Editing an antibody against a Chitinivorax anti-anti-sigma factor

The target is an anti-anti-sigma factor from Chitinivorax: MQIRTERSDRKMKLILAGYFTFDAYREFKNQYTPLLESGDFSELEIDLGQVEYLDSSALGMLLLLRERMDNKPVVLSNAQGTVKQVLEVANFHHLFTMR

The starting antibody Fv, numbered sequentially along each chain, is: VH: EVQLVQSGAEVKKPGASVKVSCKASGYNILLYSTYWVRQAPGQGLEWIGEIAALIGFTNFNEKFKSRATLTVDTSTSTAYLELSSLRSEDTAVYYCARDGLVDYWGQGTLVTVSS VL: DIQMTQSPSSLSASVGDRVTITCKASQNIYQVLAWFQQKPGKAPKGLIRSASKLVSGVPSRFSGSGSGTDFTLTISSLQPEDFATYYCQQSLYDPITFGQGTKVEIK

In silico complex, binder last:
């Protein structure tokens, strides 16, 4: 899985591409940890538009990230096809802002 | 309130194994990583590994990877460190801690390895 | 492995002194650095997270600064209860590593 970081003002964005699965956990945590530790942001967006597949481990990783956000919003954006359906079945629209 | 309560001191012979428990209360143990750290007498702190039980992820300092096992029993909210093939150099206080909040450490478990 | 090097390894100071402890990472760790205080026979206690964020309940005389590779813990007015060993820790890259510690003694 590939990860790009973008910053716009106080909003941080991680752009994920490829397979969001168990093997991606360390890289995903390493990419978001500096953003969380920066201390001067209002939300974190996870752009799923280029994610081809995600599994139950990816759902768990997003839940772990949410616990680290200290009540700041986590946005899941641009989910497509089966990725979007998996997130909806898991009721993630109750836990995350989805657009 | 968040608490981490560890099992009591242990005395072991070289070649034995030890299993240290860390009972978490005040939070859901699945939603946080549990870290394990040790401190030999008069020495600094050394990270052993971590477990994120929700996703079945374990990660180890390479130094311990062949001898250490991390588990979580969610029904008892308890994390475990098992260290095998003990040597005298493994004599240390073993700590568990919660990831994400630096305030939450167990009280420590002294493991003494002597012949 | 990321080496965390603290300076000094020990120091002696009087009550009321300003004390500075430095920590250098062998590579960029951004702000992913914590400071801990440890008194003899006790578990470490967190003081600073994210390089500069004071942990709840920690006295305001403690402060942290830095990013990248160079970090500083400052005690603005040393108190008798500040006799302890202080450790920095990086937690960005595996293995998580600690500085060797700085022992602060009150004169």
């Amino acid at each position: 899985m590939q990860i790009r970081t973008e910053r716009s003002d106080r909003k941080m964005k991680l752009i994920l591409a490829g397979y969001f699965t168990f093997d991606a956990y360390r890289e995903f945590k390493n990419q978001y940890t500096p953003l969380l530790e920066s201390g001067d942001f209002s939300e974190l967006e996870i752009d799923l538009g280029q994610v081809e597949y995600l599994d139950s481990s990816a759902l768990g990783m997003l839940l772990l990230l949410r616990e680290r956000m200290d009540n700041k919003p986590v946005v899941l954006s641009n989910a497509q096809g089966t990725v979007k359906q998996v997130l909806e079945v898991a009721n993630f629209h109750h836990l995350f802002t989805m657009r | 309130e968040v608490q981490l309560v560890q099992s009591g001191a242990e005395v072991k012979k070289p070649g034995a194994s030890v299993k240290v428990s860390c009972k978490a209360s005040g939070y859901n143990i699945l939603l946080y990583s549990t870290y394990w750290v040790r401190q030999a007498p008069g020495q600094g702190l050394e990270w052993i590994g971590e477990i994120a039980a929700l996703i079945g992820f374990t990660n180890f300092n390479e130094k311990f990877k062949s001898r250490a096992t991390l588990t979580v029993d969610t029904s008892t909210s308890t994390a475990y460190l098992e260290l095998s093939s003990l040597r005298s150099e493994d004599t240390a206080v073993y700590y568990c801690a919660r990831d994400g909040l630096v305030d939450y450490w167990g009280q420590g478990t002294l493991v003494t390895v002597s012949s | 492995d990321i080496q965390m090097t603290q300076s000094p390894s020990s120091l002696s100071a009087s009550v009321g002194d300003r004390v500075t402890i430095t920590c250098k990472a062998s590579q960029n760790i951004y702000q992913v650095l914590a400071w801990f205080q440890q008194k003899p026979g006790k578990a470490p206690k967190g003081l600073i997270r994210s390089a500069s964020k004071l942990v709840s309940g920690v006295p305001s005389r403690f402060s942290g600064s830095g990013s990248g590779t160079d970090f500083t813990l400052t005690i603005s007015s040393l108190q008798p209860e500040d006799f302890a060993t202080y450790y920095c820790q990086q937690s960005l890259y595996d293995p998580i590593t600690f500085g060797q510690g700085t022992k602060v003694e009150i004169k």

All structures and binding effects described here are computed predictions, and none is an experimental measurement.

The starting antibody is the first template, the design on which edits are made and against which they are judged. Heavy-chain G56S puts a serine in CDR-H2, where the glycine only grazes the target's Phe22. The design is predicted to bind worse. It has no reliable placement on the target, so there are no contacts to explain the loss, and the edit is dropped.

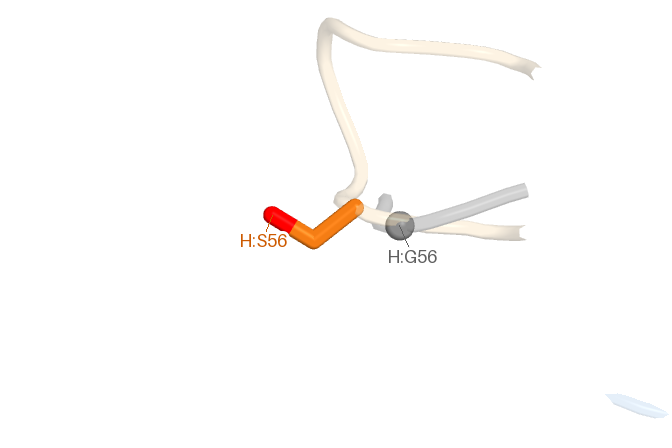
Heavy-chain G56S, with no target residue near enough to draw; close-ups show the old side chain in gray, the new one in orange and any target residues in blue. These views use one predicted model apiece and draw its polar contacts as dashes; only those that persist from model to model count as bonds in the text.

Heavy-chain G56K replaces the same glycine, at the fringe of the target's Phe22, with a long, positively charged lysine. This edit is computed to be unfavorable. The modelled complex is again too uncertain to show why, and the template keeps its glycine.

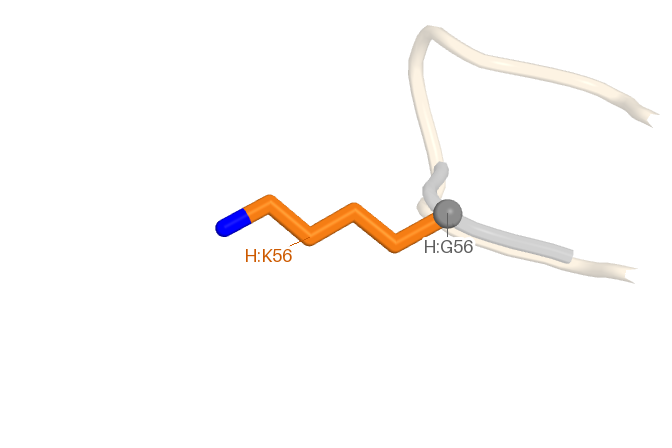
Heavy-chain G56K, with no target residue close enough to appear.

In CDR-H1, heavy-chain L30Y swaps a leucine that brushes the target's Leu64 for an aromatic tyrosine. Predicted binding is worse, so the leucine stays. The larger ring may be hard to accommodate in this loop, but without a dependable structure that is only a guess.

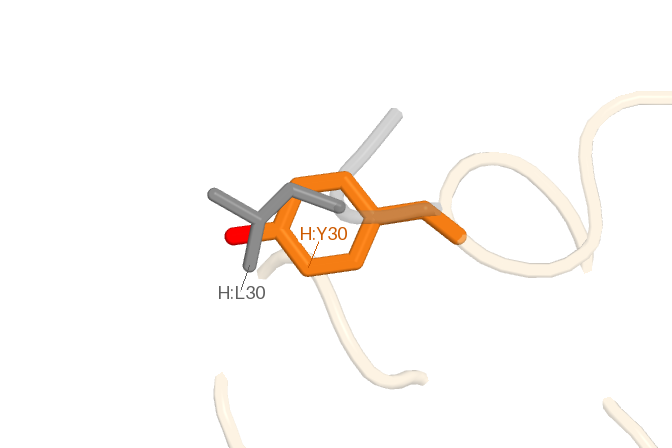
Heavy-chain L30Y, with no target residue within drawing range.

Heavy-chain Y32R, in the same loop, puts arginine in place of a tyrosine that makes only glancing contact with the target's Leu64 and Glu67. This design is predicted to bind much better and becomes the template. The arginine lies against the target's Glu67 and Arg68. A flexible, positive side chain probably suits the surroundings of the acidic Glu67 better than a rigid ring does. The gain comes despite the like charge of Arg68 nearby and the loss of a salt bridge between heavy-chain Glu50 and the target's Arg26.

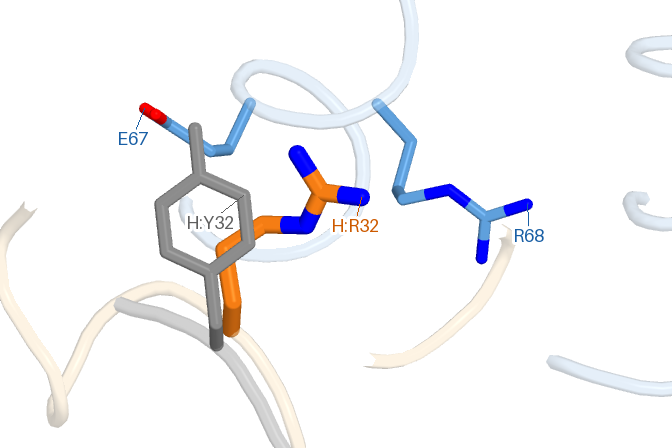
Heavy-chain Y32R beside the target's Glu67 and Arg68.

The next design combines heavy-chain L31N, R32L, I55L and F57L. In the template's heavy chain, Leu31 rests on the target's Glu67, and Arg32 on its Glu67 and Arg68. Heavy-chain Ile55 covers the target's Tyr25, Gly60 and Leu64, while heavy-chain Phe57 meets its Phe22 and Tyr25. Together the edits are computed to be strongly unfavorable, and all are discarded. No trustworthy binding arrangement emerges. The set removes a charge and reshapes several nonpolar contacts at once, so the loss cannot be assigned to any one edit.

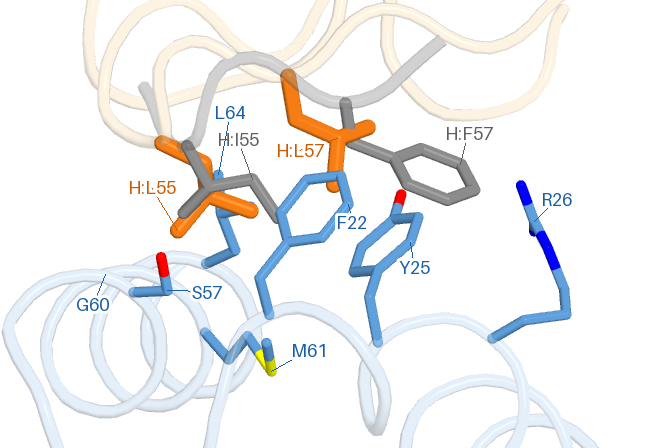
Heavy-chain I55L and F57L with the target's Phe22, Tyr25, Arg26, Ser57, Gly60, Met61 and Leu64.

Heavy-chain F57G, made alone, takes away the ring that sits against the target's Phe22 and Tyr25. The design is predicted to bind much worse, leaving the template unchanged. Glycine hardly reaches Phe22, and although heavy-chain Ile55 picks up contact with that residue, heavy-chain Arg32 loses its packing against the target's Glu67. The likely lesson is that the target's aromatic pair needs a broad side chain to cover it.

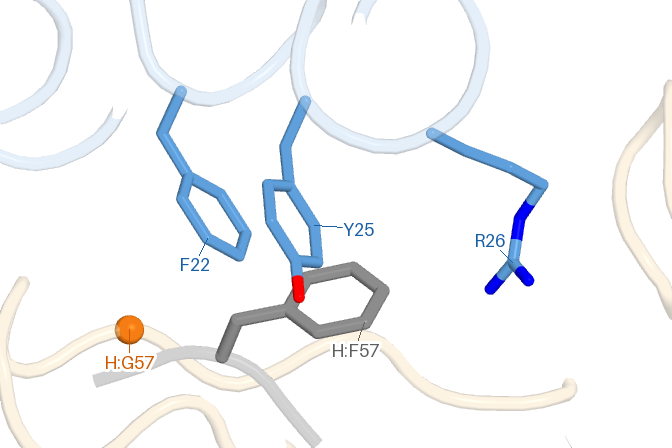
Heavy-chain F57G opposite the target's Phe22, Tyr25 and Arg26.

Another design joins heavy-chain S33N, F57Y and V102E with light-chain Q31E. Beforehand, heavy-chain Ser33 just skims the target's Tyr25 and Lys29, and heavy-chain Phe57 lies against its Phe22 and Tyr25. Neither heavy-chain Val102 nor light-chain Gln31 has a lasting contact with the target. The combination is computed to be favorable, and all four edits enter the template.

Heavy-chain Asn33 now hydrogen-bonds to the target's Tyr25, heavy-chain Tyr57 preserves the aromatic packing, and heavy-chain Glu102 still has no regular partner. Light-chain Glu31 lightly touches the target's Glu37 and Ser38, and light-chain Ser50 gains a backbone hydrogen bond to that Glu37. The added hydrogen bonds are a plausible source of the gain, but no edit is tested separately.

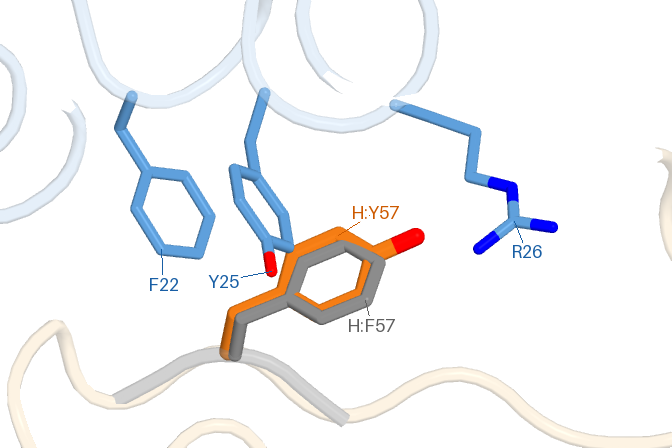
Heavy-chain F57Y with the target's Phe22, Tyr25 and Arg26.

Heavy-chain G56Y returns to the glycine at the edge of the target's Phe22, this time with tyrosine. Predicted binding is about the same, and the template keeps glycine. The ring also only grazes Phe22, while the target's Glu37 loses its packing with light-chain Val32 and its backbone hydrogen bond with light-chain Ser50. Since tyrosine is tolerated, size alone seems a poor explanation for the serine and lysine results, though those came on an earlier template.

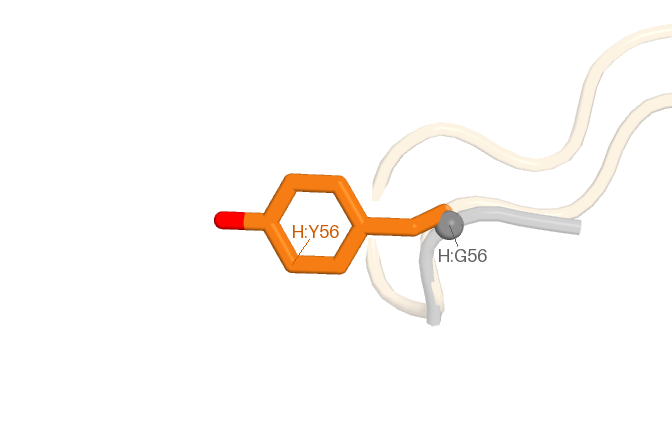
Heavy-chain G56Y, with no target residue near enough to be shown.

Heavy-chain A52K introduces lysine in CDR-H2, where the alanine's methyl group rests against the target's Tyr25. The edit is computed to be highly unfavorable and is not kept. The lysine forms a salt bridge with the target's Glu27, but the antibody now sits differently on the target. A long, charged side chain probably cannot fit where the methyl did, so the new salt bridge comes at the cost of the original arrangement.

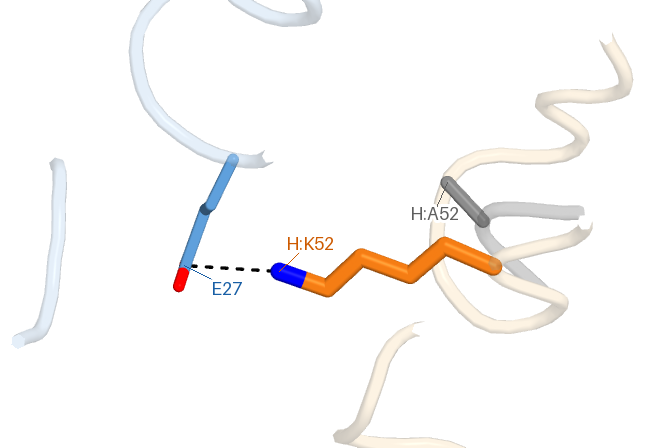
Heavy-chain A52K and the target's Glu27, with the old binder laid onto the new pose.

Heavy-chain A52T gives that same alanine, against the target's Tyr25, an extra methyl and a hydroxyl. This design is predicted to bind worse, and alanine remains. Threonine touches both Tyr25 and Leu64 of the target, but heavy-chain Asn33 loses its hydrogen bond to Tyr25 and heavy-chain Leu54 comes off the target's Leu63. Even a little added bulk here appears to unsettle the neighbors.

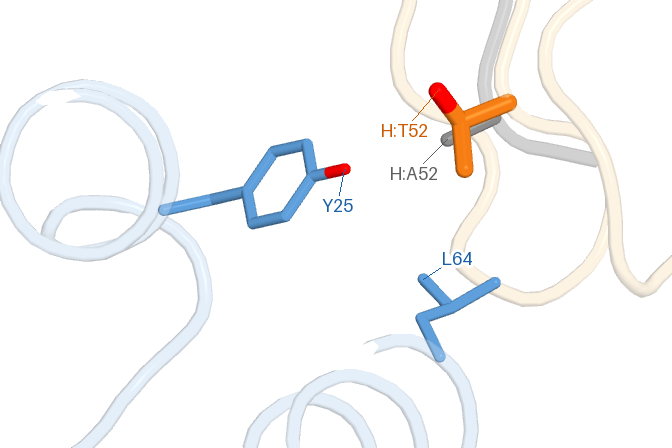
Heavy-chain A52T with the target's Tyr25 and Leu64.

Heavy-chain R32K exchanges one positive residue for another where arginine lies along the target's Glu67 and Arg68. The edit is computed to be roughly neutral, so arginine is retained. Lysine makes a salt bridge with Glu67, and heavy-chain Leu101 gains contact with the target's Asp70. The tie suggests that length and positive charge matter more here than the particular shape of arginine's tip.

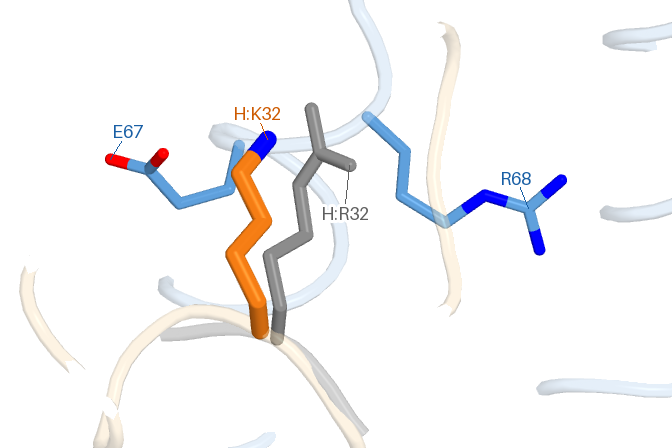
Heavy-chain R32K next to the target's Glu67 and Arg68.

In CDR-H3, heavy-chain G100N adds an amide side chain to a glycine that faintly contacts the target's Arg68. The result is predicted to bind worse and is set aside. Asparagine finds no consistent partner on the target. Heavy-chain Arg32 gains a salt bridge with the target's Glu67, while heavy-chain Ile55 loses contact with its Ser57. These shifts do not clearly explain the result, though the loop may depend on glycine's small size or flexible backbone.

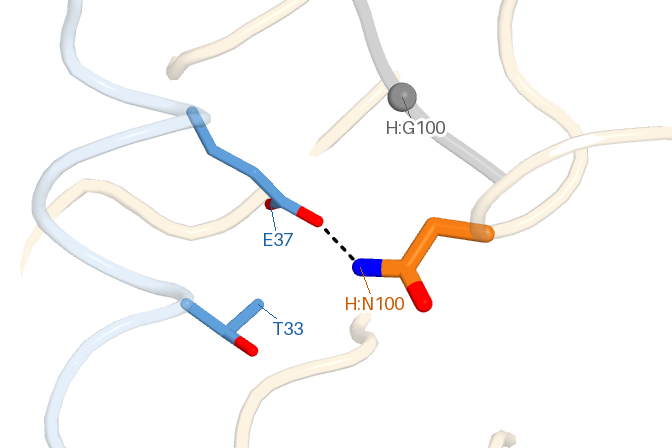
Heavy-chain G100N with the target's Thr33 and Glu37, the old binder superimposed on the new pose.

Light-chain D94H places histidine in CDR-L3, where aspartate forms a salt bridge with the target's Arg26. The swap is computed to be unfavorable, and the template keeps aspartate. Histidine lies against Arg26 and hydrogen-bonds to it, and heavy-chain Tyr57 also reaches that arginine, but light-chain Ser50 loses its backbone hydrogen bond to the target's Glu37. A mostly neutral histidine probably cannot replace the charge pairing, even while staying in contact.

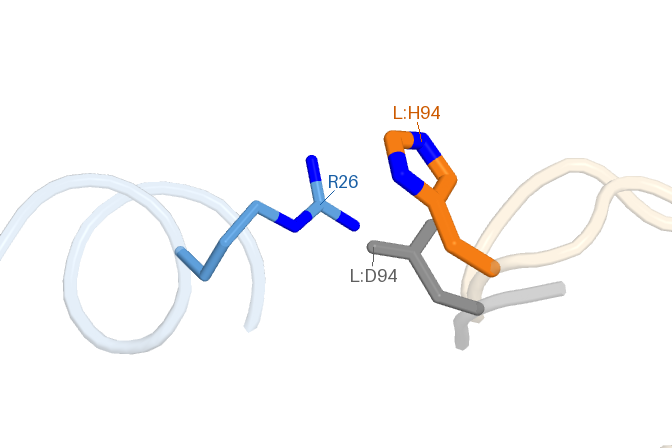
Light-chain D94H beside the target's Arg26.

Heavy-chain A52M tries a flexible, nonpolar methionine in place of the alanine touching the target's Tyr25. Binding is predicted to be much worse, and the edit is dropped. The complex cannot be modelled with confidence. With charged, polar and nonpolar replacements all losing to alanine, and the longer ones losing most, limited room is the simplest reading.

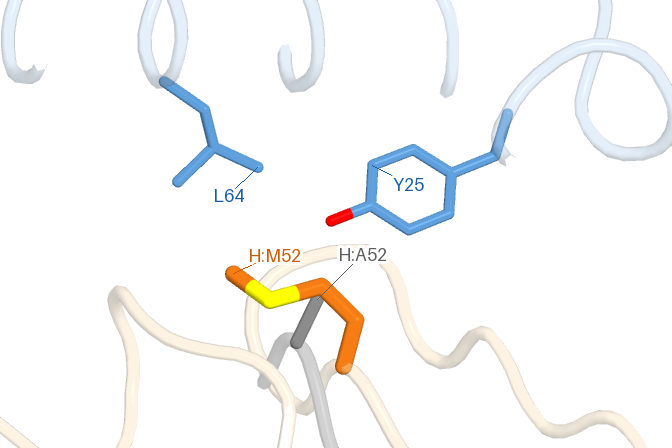
Heavy-chain A52M near the target's Tyr25 and Leu64.

Heavy-chain Y57V substitutes a short, branched valine for the tyrosine covering the target's Phe22 and Tyr25. This design is predicted to bind worse, so tyrosine stays. Valine still touches both rings, though heavy-chain Arg32 loses its packing against the target's Arg68. Taken with the larger loss for glycine, this suggests that a small nonpolar side chain supplies only part of the surface an aromatic ring offers.

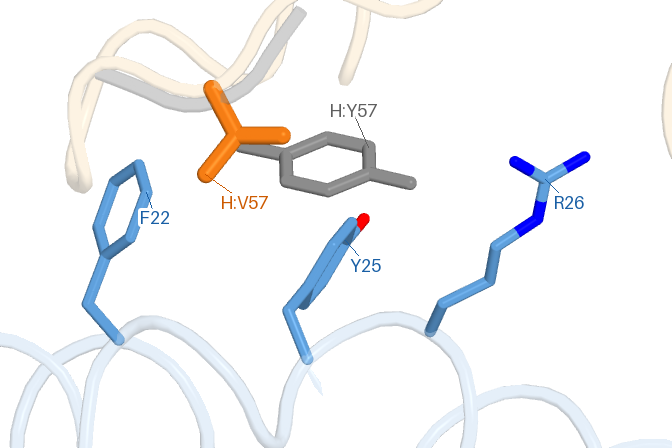
Heavy-chain Y57V facing the target's Phe22, Tyr25 and Arg26.

Heavy-chain D99E lengthens an acidic CDR-H3 side chain by one carbon. In the template, the aspartate forms a salt bridge with the target's Arg68. The edit is computed to be favorable, and this design becomes the template. Glutamate bridges to both Lys29 and Arg68 of the target and also lies against Arg68. Aspartate reached both in the starting antibody, so the extra length probably makes it easier to hold them together in the edited interface.

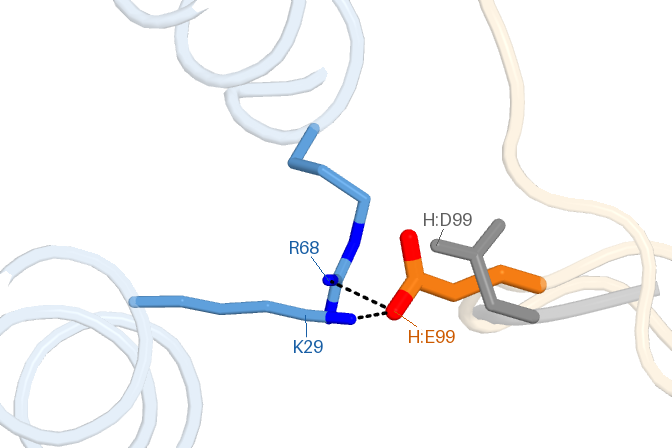
Heavy-chain D99E with the target's Lys29 and Arg68.

Heavy-chain I55A shortens the isoleucine that contacts the target's Tyr25, Ser57, Gly60 and Leu64. The design is predicted to bind much worse and is not carried forward. Alanine still touches Tyr25 and makes a backbone hydrogen bond with the target's Ser57, but the rest of the packing is gone. The hydrogen bond apparently does little to offset the loss of buried nonpolar surface.

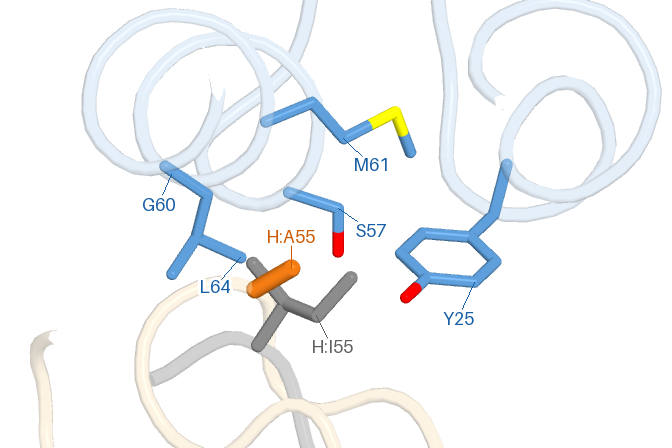
Heavy-chain I55A among the target's Tyr25, Ser57, Gly60, Met61 and Leu64.

The best design overall carries heavy-chain Y32R, S33N, F57Y, D99E and V102E together with light-chain Q31E. It is predicted to bind much better than the starting antibody, and its interface is modelled with confidence.

Its sequence is: VH: EVQLVQSGAEVKKPGASVKVSCKASGYNILLRNTYWVRQAPGQGLEWIGEIAALIGYTNFNEKFKSRATLTVDTSTSTAYLELSSLRSEDTAVYYCAREGLEDYWGQGTLVTVSS VL: DIQMTQSPSSLSASVGDRVTITCKASQNIYEVLAWFQQKPGKAPKGLIRSASKLVSGVPSRFSGSGSGTDFTLTISSLQPEDFATYYCQQSLYDPITFGQGTKVEIK

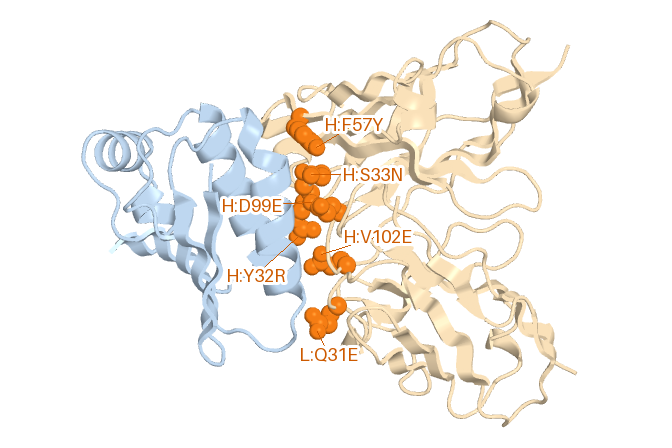
The whole final complex, with the target in pale blue, the binder in pale orange and the side chains that differ from the start as orange spheres.

Against this target, the predictions favor a closely fitted CDR-H2 over the patch formed by the target's Phe22, Tyr25, Gly60, Leu63 and Leu64. In the heavy chain, that means an aromatic ring at position 57, a substantial nonpolar side chain such as isoleucine at 55, and a small alanine at 52. Heavy-chain Leu54 extends the packing and heavy-chain Asn33 hydrogen-bonds to the target's Tyr25, although neither contribution is isolated.

Around that patch, the predictions favor complementary charges: glutamate at heavy-chain 99 for the target's Lys29 and Arg68, and aspartate at light-chain 94 for its Arg26. Arginine or lysine suits heavy-chain 32, near the target's Glu67, even though that arginine is not among the main contacts in the final model. Heavy-chain Leu31 and Glu50 and light-chain Tyr30, Val32, Ser50 and Leu92 complete the interface, but none is edited on its own.

The changes to avoid, by these predictions, are enlarging heavy-chain Ala52, shrinking heavy-chain Ile55 or Tyr57, and giving up the charge of light-chain Asp94. The replacements tried at heavy-chain Leu30, Gly56 and Gly100 bring no computed benefit. A new salt bridge or hydrogen bond appears to be a poor trade here whenever it costs the packing around the target's Tyr25.